The target is Mini-ribonuclease 3 from Eubacteriales.

Target sequence: MEIKDVDMKQPLVLAYIGDSVYEVYVRKYLVEKYNNIKVNELHKKATQFVKAKSQCIIVKNLENELTDKEMSIVKRARNQKSNTIPKNAQVIDYKYATAFEALIGYLYLSNDIERMEYLIQKSIKIIEQI

Starting nanobody, numbered sequentially along the chain: EVQLVESGGGLVQPGGSLRLSCAASGRTDNLAIMAWYRQAPGKGRELVAGINFSDITNYADSVKGRFTISRDNAKNTLYLQMNSLRPEDTAVYYCAAGRQLLSFVSNIRRSDVSYWGQGTLVTVSS

Folding the sequences together gives this model.
């Protein structure tokens, strides 16, 4: 697939890669921040950044800074049909988390690393301020 | 797109103190790392201290306990407080910044730096 067709990929495919990419940045941040920390504690701290509720908070806080194209990716991913839909109040969190991950995946696959890292830095700051 | 301007250099006696400032302007809201480097006459440019966007710091062994890097986000200004100065601290001091979020402040490489200031001279002598 050509790089300029990235916006036509399925949102769950974008979220698939975006999930991993975002977590690399979170883990790198935490490993540098916490010296002599046990891995179980690193896992607990990373979960606070990557869990669906946190990613939902992140994407809602970022919306006013997104370009029209980025917002279209977020909206399409948020509205994606899912083969496994939770039947509780957490459905909204998963849909917004998928949208956040799809945004990151879109920017990564589009090789817009500068923009992606700007949003990731803000994402980390958003969670740190809670 | 980012300009860095250093100030605060000068002549100081051994054992004295100086505070360097680096004013950043332009697109400064996504700088991942800022740092101070120095270059003594006839030598290469070496890292003195670094700080990342979350205020995690790193210092060269030769300056630990004597120098303090800090920043004021409201003023977009990086500082280097230099205490207990020695003649071997004589150098041109450079402000540096980079945007790469995967850069480690504990191991800043020259490729991690995208922007340089013009430098400010610090002379430590009797």
């Amino acid at each position: 697939m050509e790089i300029k067709d990235v916006d036509m990929k399925q949102p769950l495919v974008l979220a698939y890669i975006g999930d991993s990419v975002y977590e690399v940045y979170v883990r790198k941040y935490l490993v540098e921040k916490y010296n002599n920390i046990k891995v179980n504690e690193l896992h607990k701290k990373a979960t606070q950044f990557v869990k669906a509720k946190s990613q939902c908070i992140i994407v809602k806080n970022l919306e006013n800074e997104l370009t029209d194209k980025e917002m279209s990716i977020v909206k399409r991913a948020r509205n994606q049909k899912s083969n496994t839909i939770p039947k509780n109040a957490q459905v909204i969190d998963y849909k917004y988390a998928t949208a956040f991950e799809a945004l990151i995946g879109y920017l990564y696959l589009s090789n817009d690393i500068e923009r992606m890292e700007y949003l990731i830095q803000k994402s980390i700051k958003i969670i740190e301020q809670i | 797109e980012v300009q860095l301007v250093e100030s605060g250099g000068g002549l100081v006696q051994p054992g004295g103190s100086l505070r360097l400032s680096c004013a950043a302007s332009g697109r400064t809201d996504n700088l991942a790392i800022m740092a101070w480097y120095r270059q003594a006459p006839g030598k290469g440019r070496e890292l003195v201290a670094g700080i990342n966007f979350s205020d995690i710091t790193n210092y060269a062994d030769s300056v630990k306990g004597r120098f303090t890097i800090s920043r004021d986000n409201a003023k977009n200004t990086l500082y280097l407080q230099m205490n207990s100065l020695r003649p071997e601290d004589t150098a041109v001091y450079y402000c540096a910044a980079g945007r790469q979020l995967l850069s480690f402040v504990s191991n800043i490489r020259r490729s991690d730096v995208s922007y340089w200031g013009q430098g400010t001279l610090v002379t430590v002598s009797s």

All structures and binding outcomes here are computed, with no measured affinities behind them.

The predicted affinity conferred by L102V and V105Y, both in the binder's CDR3, trails that of the starting design, our first incumbent. There, L102 rests against target Y25 and K28, and the V105 backbone hydrogen-bonds to target E32. The mutant cannot be placed reliably, so the cost could lie in valine's shorter reach, tyrosine's bulk or both.

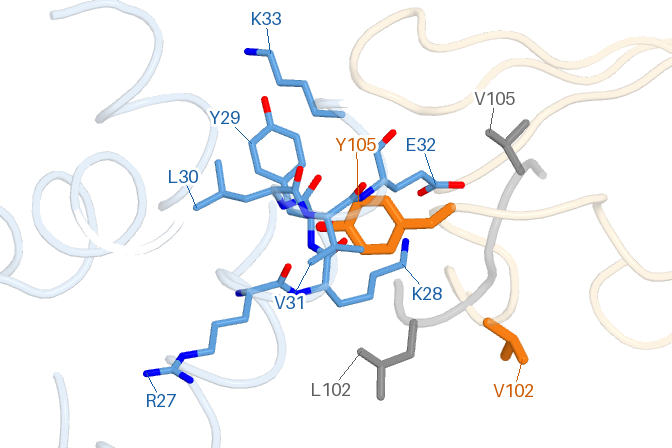
L102V and V105Y overlaid on the earlier pose near target K28 and E32, with old side chains gray, new ones orange and target residues blue. Dashes in these pictures mark polar contacts in a single prediction; the description keeps to bonds found in a majority of the models.

Should D29R in CDR1 and L101H in CDR3 be adopted, the target is expected to be held more weakly. D29 lies against target Y118, while L101 nestles among target Y25, E117, I120 and Q121. Polar histidine may suit that partly greasy pocket poorly, but with paired substitutions and no dependable pose, neither can be singled out.

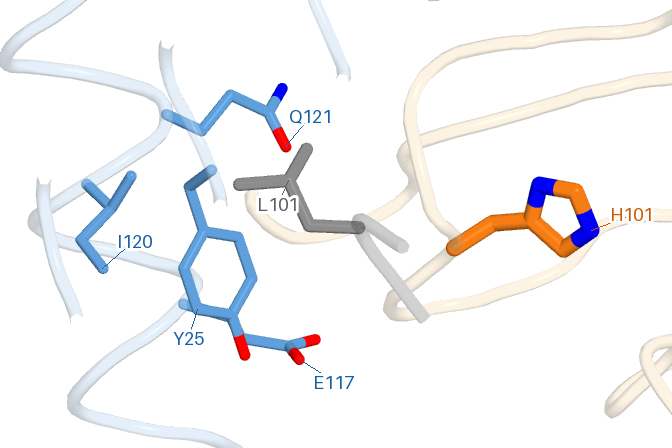
L101H overlaid on the earlier pose, with target Y25, E117, I120 and Q121.

Predicted binding, given L31T in CDR1, drops. L31 only grazes target Q121, and the mutant's placement is uncertain, so the contacts explain little. Perhaps leucine helps support the loop.

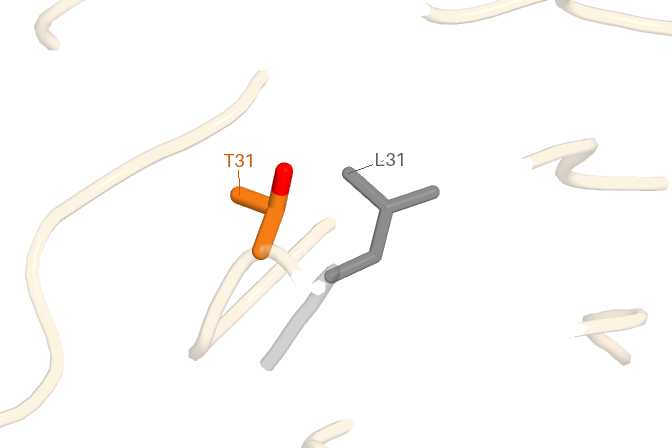
L31T, with no target residue near enough to draw.

So, L31S with S106K versus the incumbent: the mutant is predicted to bind more weakly. CDR1 again loses its leucine, while CDR3 changes where its backbone hydrogen-bonds to target E32. No trustworthy pose emerges, and since a small polar residue at 31 is already unfavorable alone, the lysine need not be responsible.

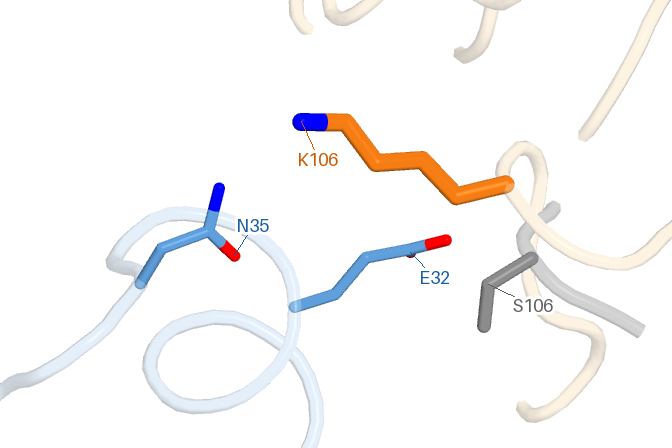
S106K beside target E32 and N35.

Q100R in CDR3, compared with the incumbent, produces tighter predicted binding. Glutamine and arginine both merely brush target E117, so no new contact accounts for the gain. A positive charge near that carboxylate plausibly helps at a distance. Q100R is carried forward.

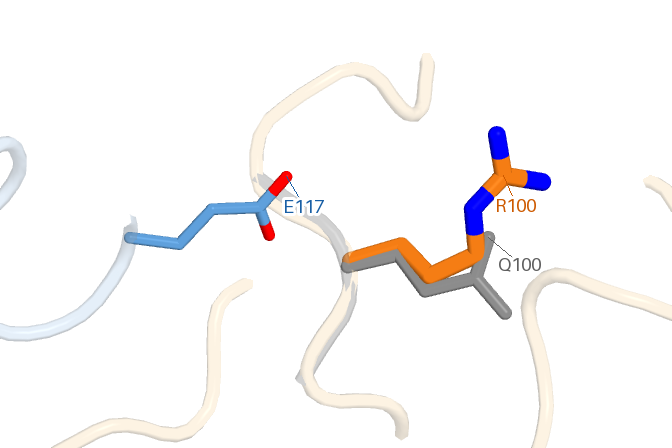
Q100R beside target E117.

If F104Y in CDR3 is tested, it is predicted to come out far behind the incumbent. The phenylalanine ring lies against target K28 and E32, whereas the mutant has no convincing pose. Tyrosine adds only a hydroxyl, which may be awkward to accommodate against the aliphatic stems of those residues.

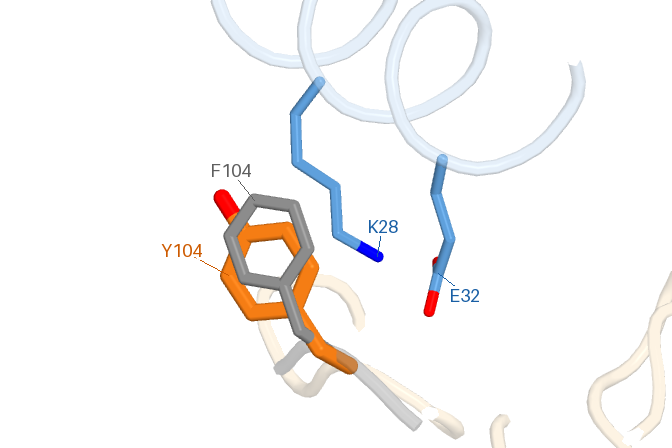
F104Y with target K28 and E32.

The computed affinity conferred by F53W in CDR2 exceeds that of the incumbent. Both rings sit against target Y29, Q121, I124 and K125. With the partners unchanged, the likely advantage is that the larger indole covers this patch more fully. F53W joins Q100R in the incumbent.

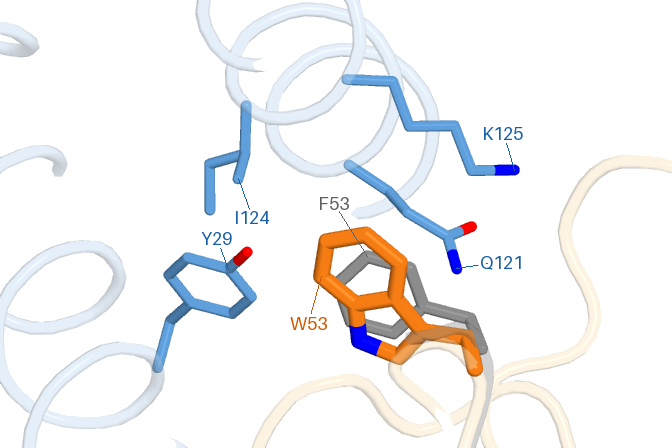
F53W with target Y29, Q121, I124 and K125.

Should S103I and V113L in CDR3 be adopted, the target is expected to be held more tightly. Position 103 keeps its backbone hydrogen bond to target K28, and 113 has no persistent target contact before or after. The difference appears at binder R100, which now leans on target E117 and forms a salt bridge with it. The loop may be better settled, though neither substitution can take the credit alone. Both are kept.

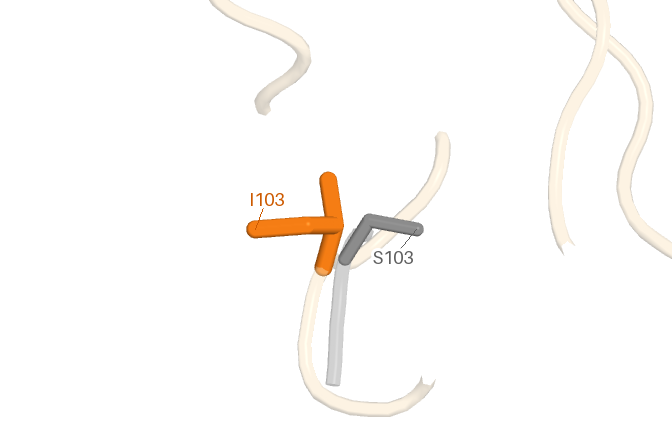
S103I, with no target residue close enough to show.

Modelled binding, given F104T, drops sharply. Threonine hardly reaches target K28 and E32, where the ring sits snugly, and binder R100 also loses its packing against target E117. This suggests that the phenylalanine both covers target surface and steadies the rest of CDR3.

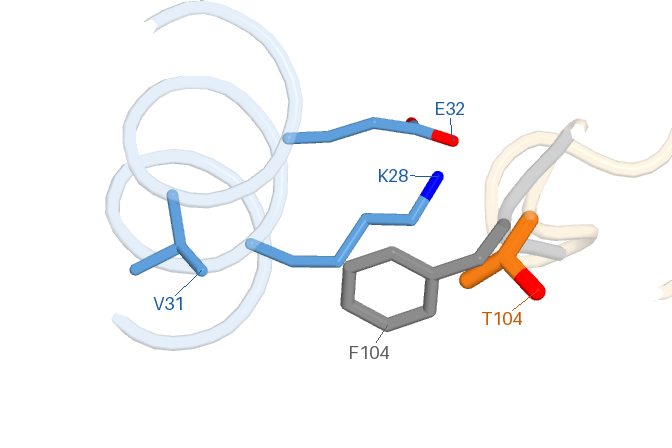
F104T with target K28, V31 and E32.

So, D29L versus the incumbent: the mutant is computed to bind more weakly. In the current incumbent, D29 makes a backbone hydrogen bond to target K125. Leucine gives that up for glancing contacts with target Y118, Q121 and K125, and removes a negative charge that may complement the lysine.

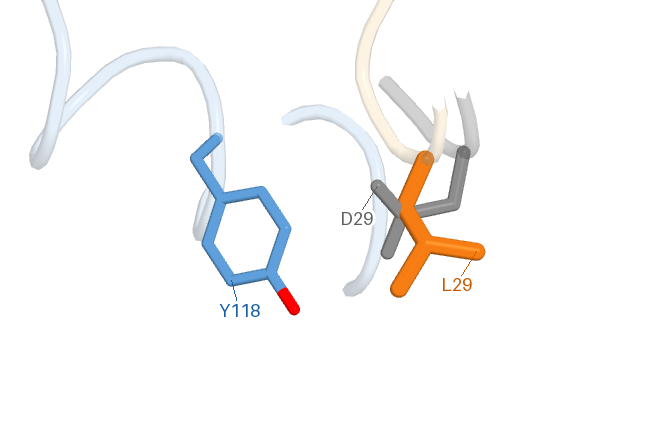
D29L beside target Y118.

V105K, compared with the incumbent, produces much looser predicted binding. V105 engages target E32 through its backbone, and the mutant cannot be positioned with confidence. Lysine looks attractive next to a glutamate, but replacing a compact, branched side chain with a flexible one may disturb the geometry of that hydrogen bond.

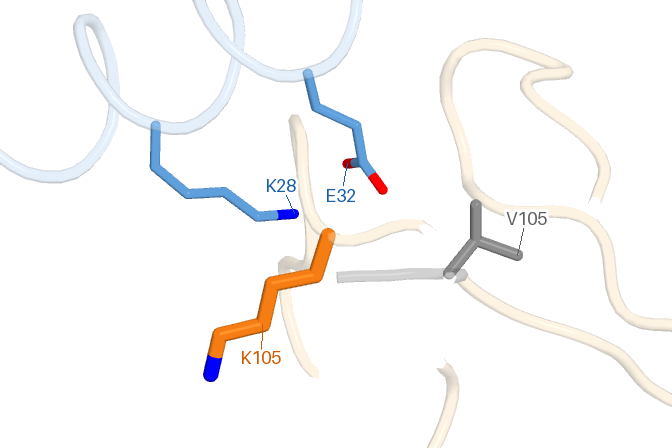
V105K overlaid on the earlier pose near target K28 and E32.

If R27L in CDR1 is tested, it is expected to finish well behind the incumbent. Binder R27 forms a salt bridge with target E114, which leucine cannot do. The mutant's pose is unresolved, but losing that charge pair is the simplest explanation.

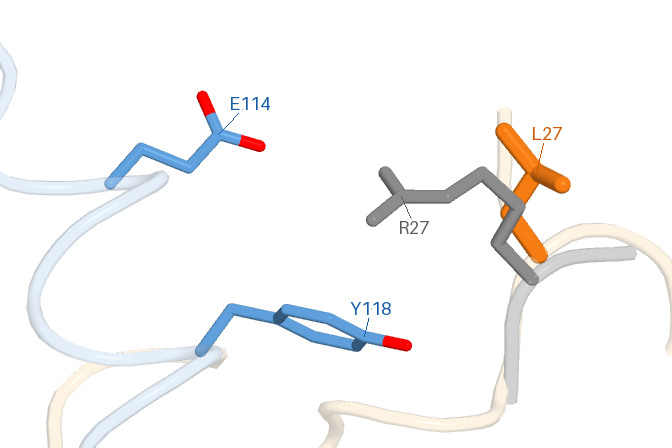
R27L overlaid on the earlier pose near target E114 and Y118.

The predicted affinity conferred by L101F trails that of the incumbent by a wide margin. L101 fits among target Y25, E117, I120 and Q121 while its backbone hydrogen-bonds to target K28 and E117. No reliable pose is found with phenylalanine. The rigid ring may overfill the pocket and displace the backbone too.

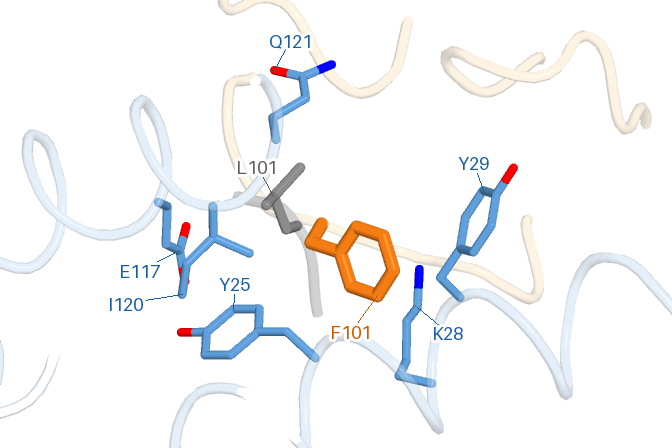
L101F overlaid on the earlier pose among target Y25, K28, E117, I120 and Q121.

Should L102D and F104E be adopted, the target is predicted to be held far more weakly. The original hydrophobic pair covers target Y25, K28 and E32, and the mutant has no well-defined placement. Although carboxylates might pair with K28, they probably sacrifice packing, are costly to strip of water and risk repulsion from E32.

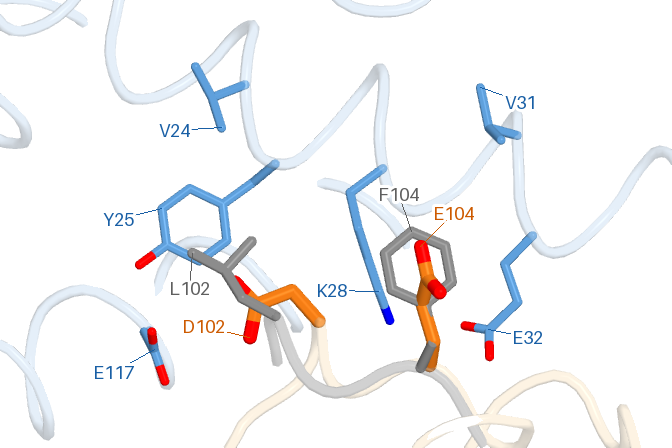
L102D and F104E overlaid on the earlier pose near target Y25, K28 and E32.

Computed binding, given R100S and S114D in CDR3, drops steeply. R100 packs and pairs its charge with target E117, whereas binder S114 has no lasting target contact. Losing the arginine seems the likelier cause, but the pose is uncertain and the substitutions are not tested separately.

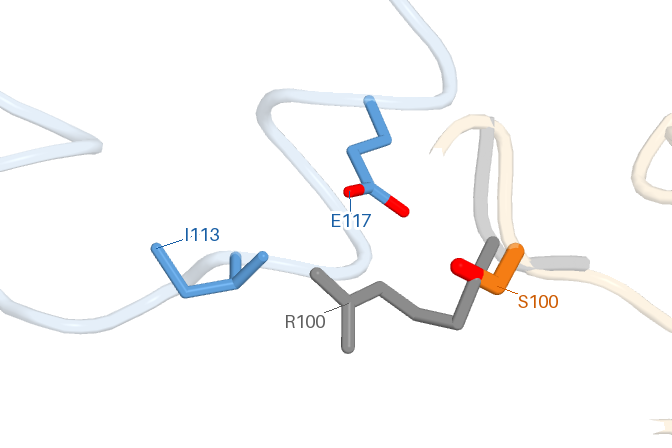
R100S with target I113 and E117.

So, R99H in CDR3 versus the incumbent: the mutant is predicted to bind far more weakly. R99 forms a salt bridge with target E114 in the starting design, but now only skims target E114 and E117. Such light contact does not explain so large a loss, and the mutant offers no dependable pose. Mostly neutral histidine may weaken the broader attraction to this acidic patch.

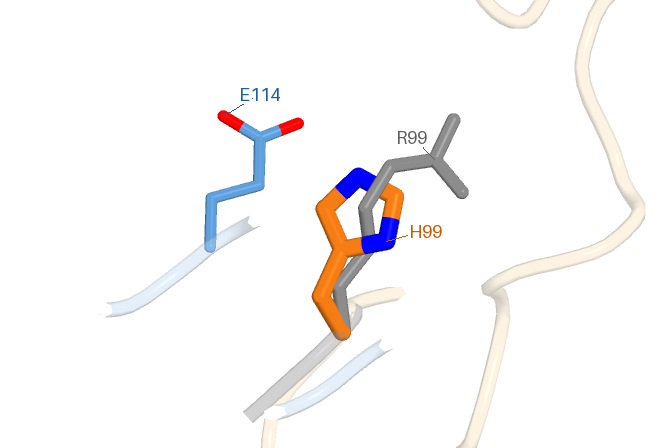
R99H overlaid on the earlier pose beside target E114.

F104Y, now compared with an incumbent that also carries W53, I103 and L113, produces looser modelled binding. The penalty is milder than before, and this time tyrosine lies against target K28 and E32 just as phenylalanine does. The contacts give no reason for the loss, but the hydroxyl is disfavored in both backgrounds.

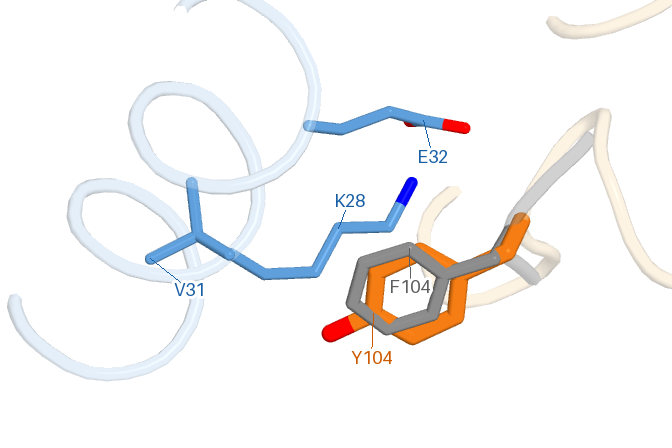
F104Y with target K28, V31 and E32.

If D29P and V105I are tested together, they are expected to come out behind the incumbent. Proline loses the backbone hydrogen bond to target K125, while isoleucine keeps the one to target E32 and adds packing there. Elsewhere, binder S54 gains contact with target Y29 and binder R99 regains its salt bridge with target E114, but L101 comes away from target I120. The losses apparently outweigh the gains, though each substitution's share is unknown.

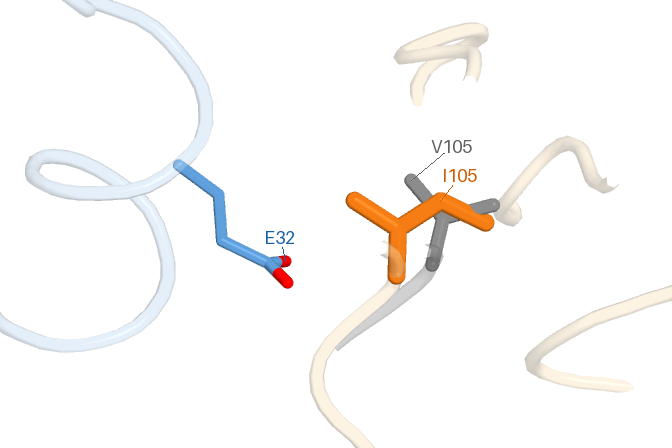
V105I beside target E32.

The best design of the series carries F53W, Q100R, S103I and V113L. It is predicted to bind far better than the start, and its interface is modelled with moderate confidence.

Final sequence: EVQLVESGGGLVQPGGSLRLSCAASGRTDNLAIMAWYRQAPGKGRELVAGINWSDITNYADSVKGRFTISRDNAKNTLYLQMNSLRPEDTAVYYCAAGRRLLIFVSNIRRSDLSYWGQGTLVTVSS

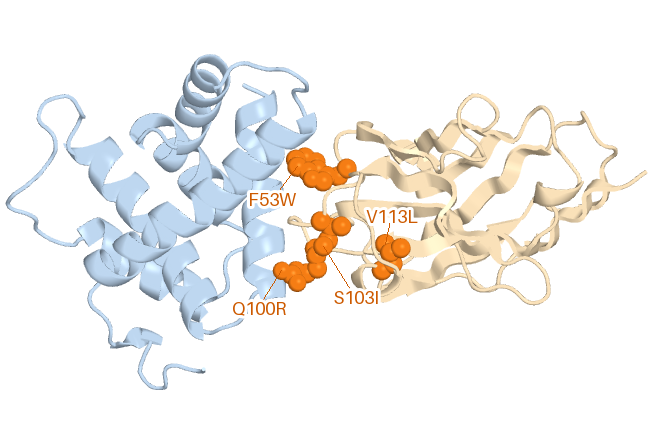
The whole final complex, with the target pale blue, the binder pale orange and side chains that differ from the start as orange spheres.

On this helical face of the target, the predictions favor a binder anchored by closely fitted hydrophobic residues in CDR3. That means leucine at 101 between target Y25 and I120, leucine at 102 against target Y25 and K28, and phenylalanine at 104 over target K28 and E32. The backbone at 101, 103 and 105 supplies hydrogen bonds to target K28, E117 and E32, so loop shape probably matters as well, and I103 with L113 is favored as a pair. In CDR2, tryptophan at 53 is preferred to phenylalanine on the patch around target Y29 and I124.

Near the target's acidic E114 and E117, the predictions favor arginine at binder positions 27, 99 and 100, and in CDR1 they also favor keeping D29 and L31. They argue against removing those arginines, enlarging 101 to phenylalanine, making 104 smaller or more polar, and putting charges into the hydrophobic stretch from 102 to 105, even where an opposite charge lies nearby on the target.